The starting design is a nanobody that sits across a helix and a neighboring strand of a BolA-like protein from flowering plants (Mesangiospermae). Every structure and binding effect described here is computed, not measured.

Target sequence: MGVTKEQVESSLNSKLNPSHLEVTDISGGCGSSFAVEIVSEQFEGKKLLERHRMVNAALEEEMKEIHALSVKKAVTPEQWKKQQESNQSNPAA

Starting nanobody: QVQLVEYGGGSVQAGGYLRLSCVASGSTSSIILYGWYRQAPGKERELVASIFNHGSTLYADSVKGRFTISRDNAKNTVYLQMNSLKPEDTAVYYCAAAVSLDSDIEYWGQGTQVTVSS

Co-folded model of the target and the binder:
Amino acid sequence: MGVTKEQVESSLNSKLNPSHLEVTDISGGCGSSFAVEIVSEQFEGKKLLERHRMVNAALEEEMKEIHALSVKKAVTPEQWKKQQESNQSNPAA
Amino acid sequence: QVQLVEYGGGSVQAGGYLRLSCVASGSTSSIILYGWYRQAPGKERELVASIFNHGSTLYADSVKGRFTISRDNAKNTVYLQMNSLKPEDTAVYYCAAAVSLDSDIEYWGQGTQVTVSS
Repeated sequence: MGVTKEQVESSLNSKLNPSHLEVTDISGGCGSSFAVEIVSEQFEGKKLLERHRMVNAALEEEMKEIHALSVKKAVTPEQWKKQQESNQSNPAA
Repeated sequence: QVQLVEYGGGSVQAGGYLRLSCVASGSTSSIILYGWYRQAPGKERELVASIFNHGSTLYADSVKGRFTISRDNAKNTVYLQMNSLKPEDTAVYYCAAAVSLDSDIEYWGQGTQVTVSS
């Protein structure tokens, strides 16, 4: 029996106060593997490894049940905005 | 006390692949995370990928979708599968480990050269 997407979202929301959060169950709905994209001001001034540590710390309880976690993105709102502008500045038309 | 030894570096043409291995010995049960770092000439050492002992992974943007970090706990070995290599991936690659959530990287390998020619 795995962890729900909502449990993962709840813990990340409460601990990291993200401005954007996307959680995907990549185990086909079994709740054993998740991908996370998270945007938080708390990442400001933090190197990438520390951001990874912060995400794992926020999910300490869930990681007891989860087999895999893919942190696909852990960025600040400023970095997120730059990434959004880069992606949208190259429209197909 | 932990010792890290990297294997698998070498030269390859752009578009190719390599797999790096990092074998850990000593007090390996105390390791809570591994990382692969790289340092290109004239650049600062940078994190490429990290993996926690419970399977949480993270990648630098420059390698996402091309590199995969994985581990074999039975062999105390961490791998970096590098696909679709580019000349920009040319660097010395270092295996790294930490034994505490509160500390920075405590253990480093001696590094292995990866050279990608066009």

Residues are numbered sequentially along each chain, not by an antibody scheme. The nanobody's CDR2 pairs with the target strand at Leu69 and Val71 and reaches His52, Arg53 and Asn56 on the helix. Side chains from CDR1, CDR3 and the framework gather around target Leu49. Each variant is made from, and compared with, the best design so far, called the template.

The first edit, L58V, shortens a CDR2 leucine that rests against target Leu48, His52 and Val71. Predicted affinity falls. Valine reaches the same residues, but its shorter, beta-branched side chain probably fills the space between them less well.

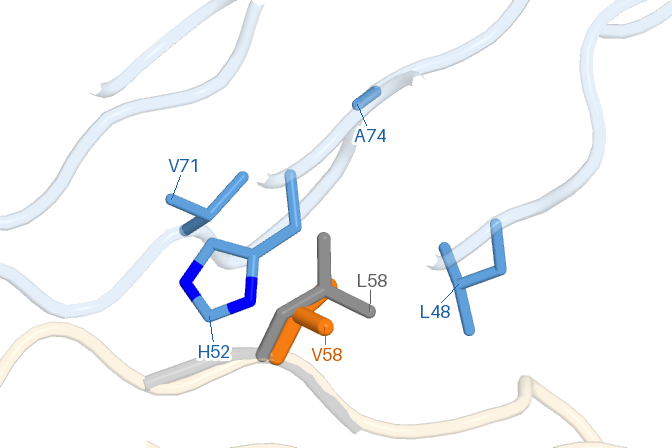
L58V beside target Leu48, His52 and Val71, with the old side chain in gray, the new one in orange and target residues in blue. Dashes in these pictures mark polar contacts in a single prediction; only those that persist from model to model count as bonds in the text.

S56V replaces a CDR2 serine that hydrogen-bonds to target His52 and Asn56 and leans on Leu69. The edit is computed to be strongly unfavorable, and the nanobody can no longer be placed reliably on the target. Valine removes the hydroxyl and adds bulk, both plausible problems in a snug polar site.

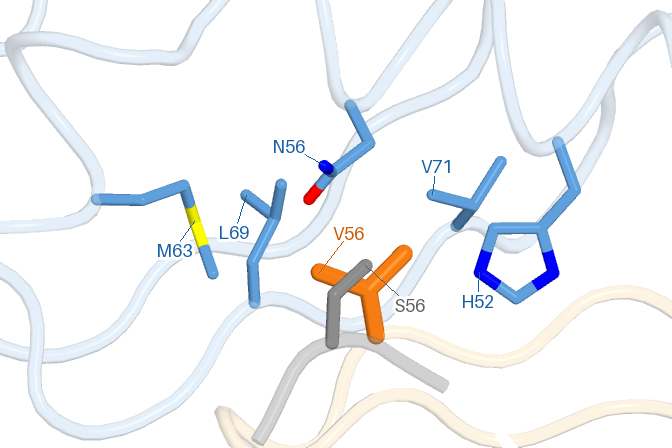
S56V with target His52, Asn56 and Leu69.

The next variant combines F52L, S56I and D104T. Besides the serine, it changes Phe52 in CDR2, which lies against target His52, Arg53 and Asn56, and Asp104 in CDR3, which only grazes target Arg53. It is far inferior by the score and has no dependable pose. Isoleucine may repeat valine's trouble at position 56, though the edits cannot be separated.

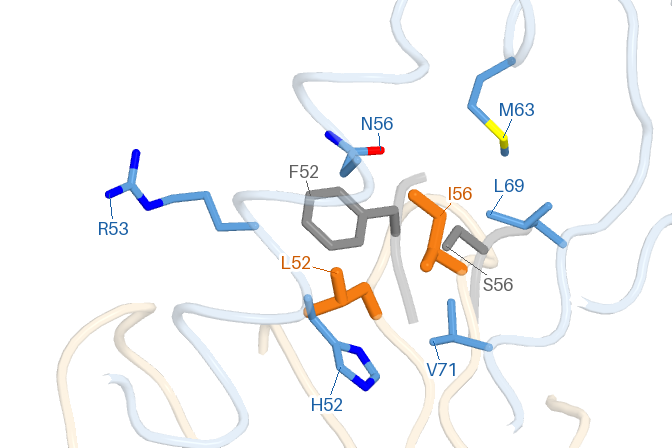
S56I and F52L with target His52, Arg53, Asn56 and Leu69.

V99G, L101N and D104S all fall in CDR3. Val99 has no lasting contact with the target, while Leu101 and Asp104 just brush its Arg53. Predicted affinity rises, and this variant becomes the template. The backbone of Asn101 hydrogen-bonds to target Arg53, whereas Gly99 and Ser104 make no consistent contact. The loop may be settling into a more suitable shape, but no single edit can take the credit.

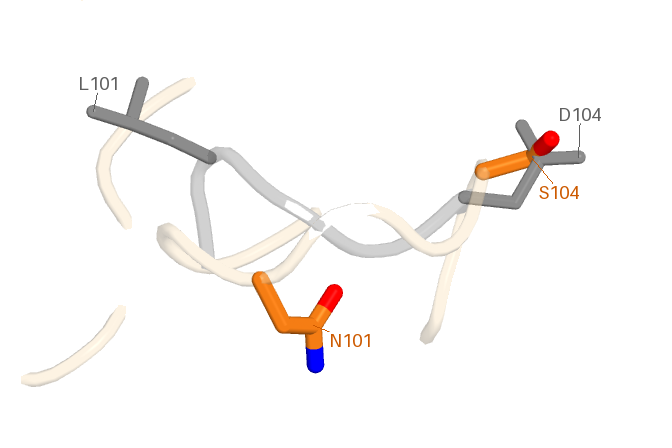
L101N and D104S, with the old binder laid onto the new pose and no target residue near enough to draw.

H54Y puts a larger ring at a CDR2 position where histidine lightly touches target Met63 and His67. The result is inferior by the score. Tyrosine skims the same residues, so the contacts do not explain the loss.

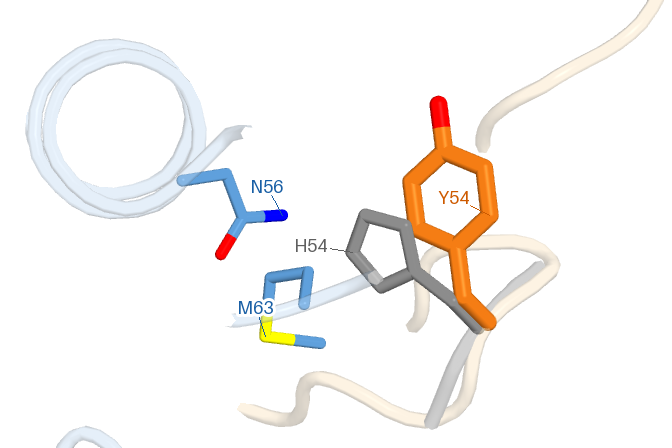
H54Y near target Asn56 and Met63.

F52Q trades the nanobody's aromatic ring against target His52, Arg53 and Asn56 for a flexible amide. Predicted affinity falls sharply, and no convincing complex emerges. This stretch of helix likely needs the broad, flat surface that phenylalanine supplies.

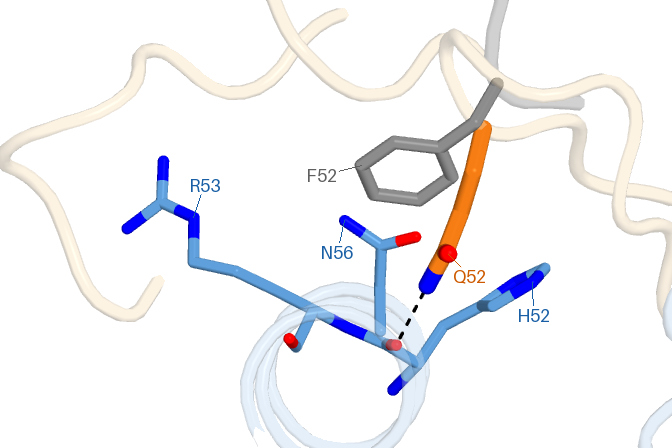
F52Q with target His52, Arg53 and Asn56.

S56Q, L58K and A98W arrive together. They alter the serine bonded to target His52 and Asn56, the leucine against target Leu48, His52 and Val71, and a CDR3 alanine with no regular target contact. The combination is computed to be highly unfavorable, leaving the pose uncertain. Glutamine may be too long for its site and lysine too polar for its own, and an effect of the tryptophan cannot be excluded.

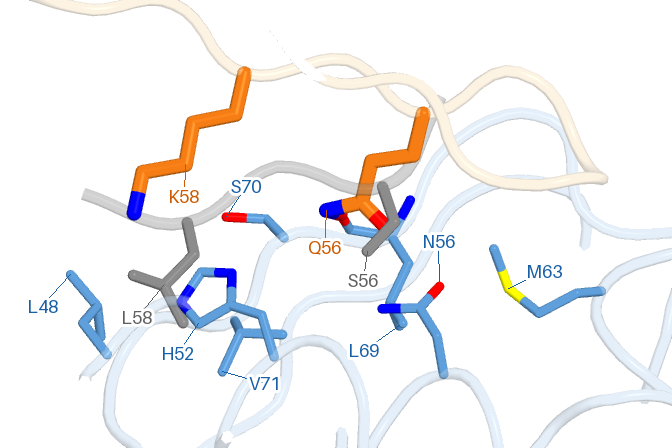
S56Q and L58K with target Leu48, His52, Asn56 and Val71.

L58G removes the nanobody side chain that meets target Leu48, His52 and Val71. By the score it is far inferior, and its placement is unreliable. Glycine loses the pose where valine kept it, which suggests that nonpolar bulk here helps anchor the nanobody. Added backbone flexibility could also contribute.

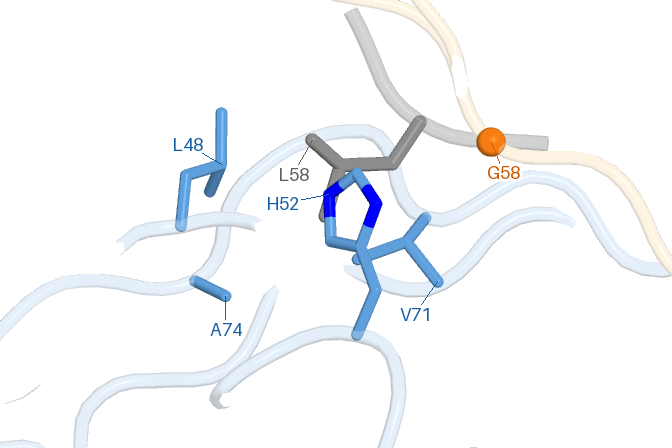
L58G with target Leu48, His52 and Val71.

Another variant carries S56I, T57V and I105V. In the template, Ser56 bonds to target His52 and Asn56, Thr57 pairs its backbone with target Leu69 and Val71, and Ile105 in CDR3 rests on target Leu49. Predicted affinity falls steeply, with no trustworthy pose to inspect. Losing the serine could be enough to explain this, so little can be concluded about the other edits.

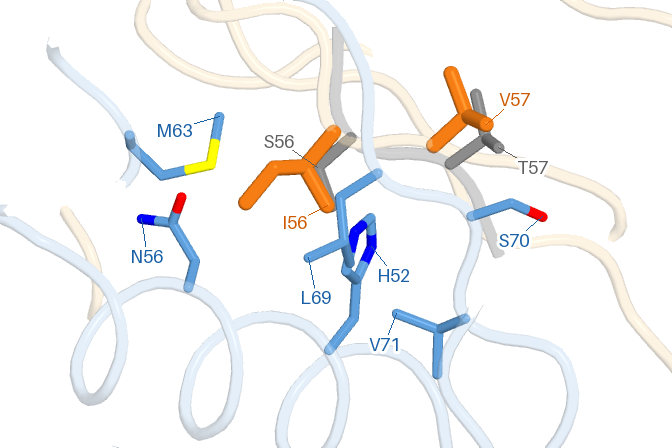
S56I and T57V with target His52, Asn56, Leu69 and Val71.

T57Y places an aromatic ring on the CDR2 residue whose backbone pairs with target Leu69 and Val71. The edit is computed to be favorable and joins the template. Tyr57 keeps the backbone hydrogen bonds and also lies against target Leu69 and Ser70. Strand pairing leaves a side chain free for other work, and the ring probably helps by covering more of the strand.

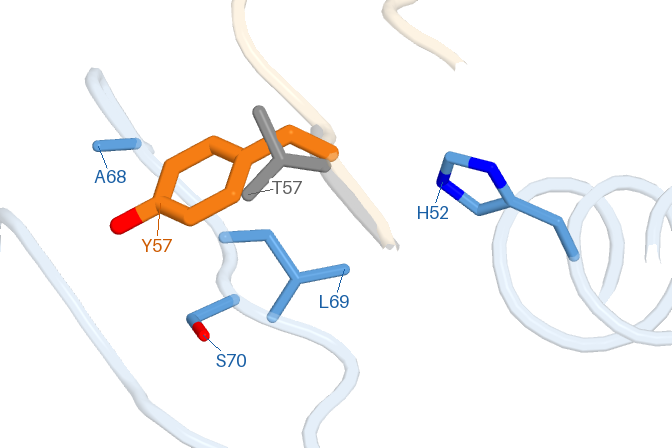
T57Y with target Ala68, Leu69 and Ser70.

In CDR1, L33F enlarges a leucine that touches target Leu49. This variant is inferior by the score. Phe33 still meets Leu49, and the nanobody's Phe52 now does too, while framework Lys64 comes close to target Lys73. The larger ring may shift the nanobody enough to bring those positive charges together.

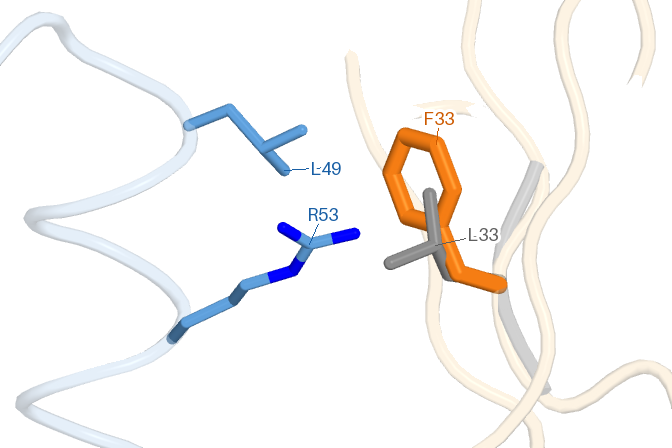
L33F with target Leu49 and Arg53.

F52L, Y57T and D102S change the ring on target His52, Arg53 and Asn56, the ring on target Leu69 and Ser70, and a CDR3 aspartate whose backbone bonds to target Arg53. Together they are computed to be strongly unfavorable. Ser102 and Thr57 keep the backbone bonds, but Leu52 no longer reaches Arg53 and Thr57 gives up the packing along the strand. Elsewhere, nanobody Leu33 meets target Arg53, and nanobody Lys64 nears the like charge of target Lys73. Lost aromatic surface is a likely cause.

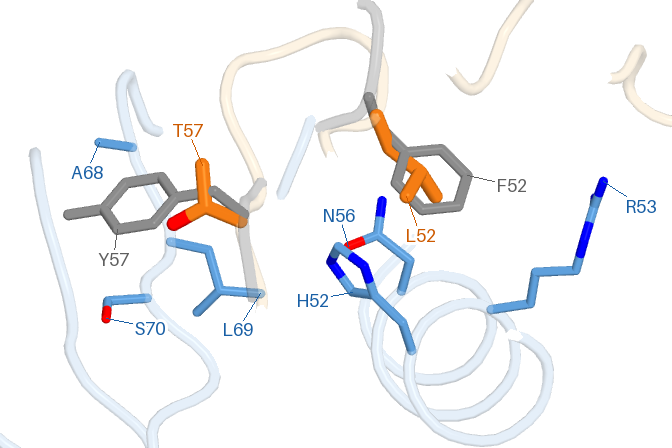
Y57T and F52L with target His52, Arg53, Asn56, Leu69 and Ser70.

S103T adds a methyl group to a CDR3 serine that, in the current template, sits against target Glu50. Predicted affinity is essentially unchanged, so the template keeps its serine. Thr103 holds the same contact, and target Arg53 gains packing from nanobody Leu33 and a backbone hydrogen bond from Gly99. Extra contacts do not always add up to a computed benefit.

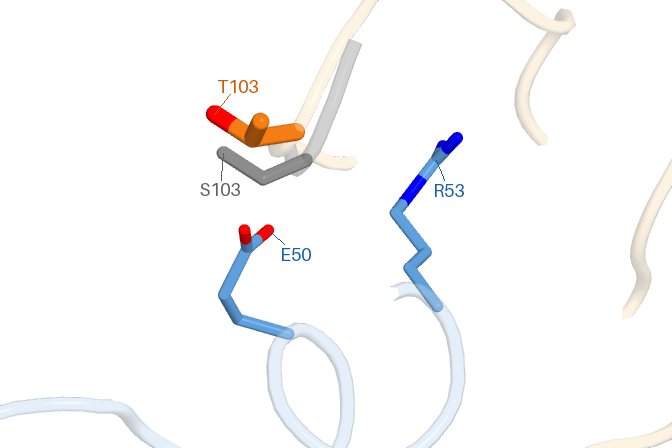
S103T with target Glu50 and Arg53.

L58R puts a long, charged side chain where the nanobody's leucine meets target Leu48, His52 and Val71. Predicted affinity falls a long way, and no well-defined pose remains. Arginine is costly to take out of water, and this largely nonpolar patch probably offers little in return.

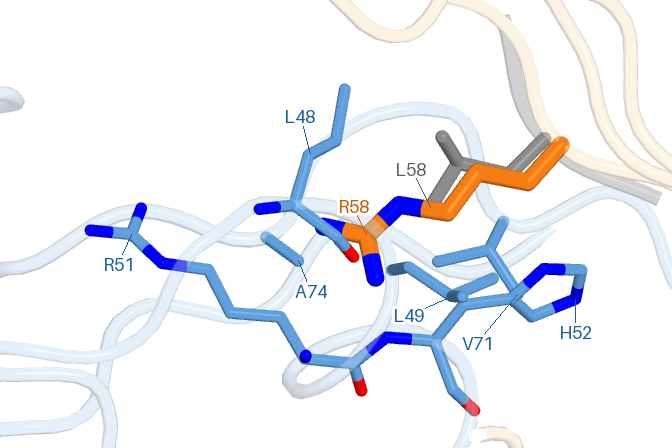
L58R laid onto the template's pose, with target Leu48, Arg51, His52 and Val71.

F52L and Y57T are next combined with S103T, changing the residues that lie on the target's helix, its strand and its Glu50, respectively. The variant is far inferior by the score. Leu52 again loses target Arg53, Thr57 keeps only its backbone pairing, and Thr103 stays on Glu50. Hydrogen bonds appear from nanobody Asp61 to target Gln83 and from the Gly99 backbone to target Arg53, while nanobody Lys64 approaches target Lys73. Because S103T alone is about neutral, the loss probably comes from removing the rings, in shares that remain unknown.

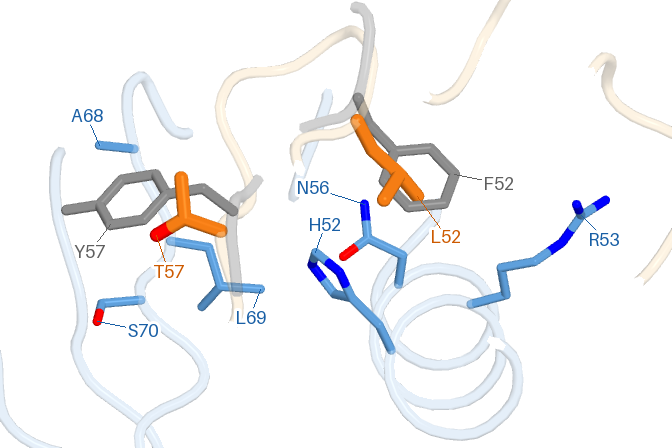
Y57T and F52L beside target His52, Arg53, Asn56, Leu69 and Ser70.

H54N puts a small amide in place of the CDR2 histidine, which makes only glancing contact with target Met63, Ile66 and His67. The variant is superior by the score and becomes the template. Asn54 hydrogen-bonds to target Asn56 and settles against Met63. A compact polar group seems to fit where the rings of histidine and tyrosine only skim the surface.

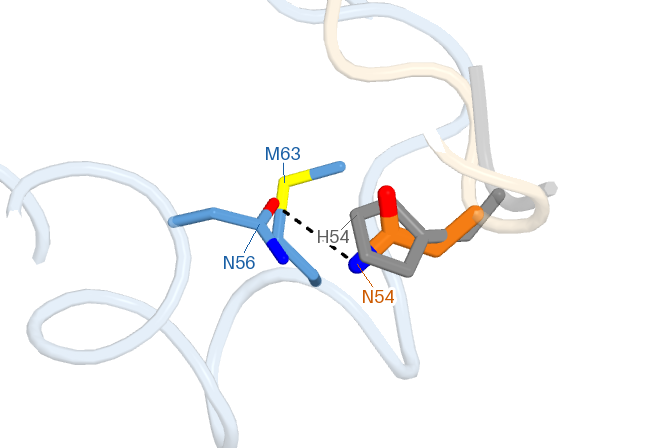
H54N with target Asn56 and Met63.

The best design overall carries H54N, T57Y, V99G, L101N and D104S. Its predicted affinity is far above that of the starting nanobody, and its interface is modelled with confidence.

Final nanobody: QVQLVEYGGGSVQAGGYLRLSCVASGSTSSIILYGWYRQAPGKERELVASIFNNGSYLYADSVKGRFTISRDNAKNTVYLQMNSLKPEDTAVYYCAAAGSNDSSIEYWGQGTQVTVSS

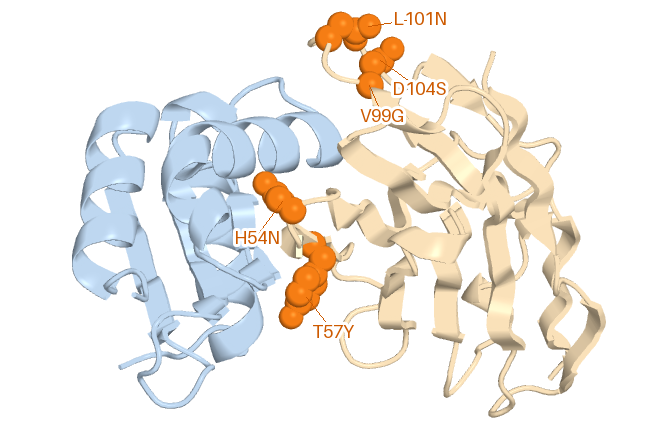
The final complex, with the target in pale blue, the nanobody in pale orange and the side chains that differ from the start as orange spheres.

Against this target, the predictions favor a binder whose CDR2 carries the interface, with the backbone of Gly55 and Tyr57 paired to the target strand. They favor aromatic rings at binder positions 52 and 57, covering the helix and the strand, and a leucine at 58 to fill the patch formed by target Leu48, His52 and Val71. Small polar side chains suit the sites in between, where Ser50, Asn54 and Ser56 supply hydrogen bonds to target His52 or Asn56. Around that core, binder Leu47 and Ile105 cover target Leu49, and CDR3 offers its backbone to target Arg53.

The same predictions argue against replacing the binder's Ser56 with anything bulkier, shrinking or charging position 58, giving up the rings at 52 and 57, or introducing tyrosine at 54 or phenylalanine at 33.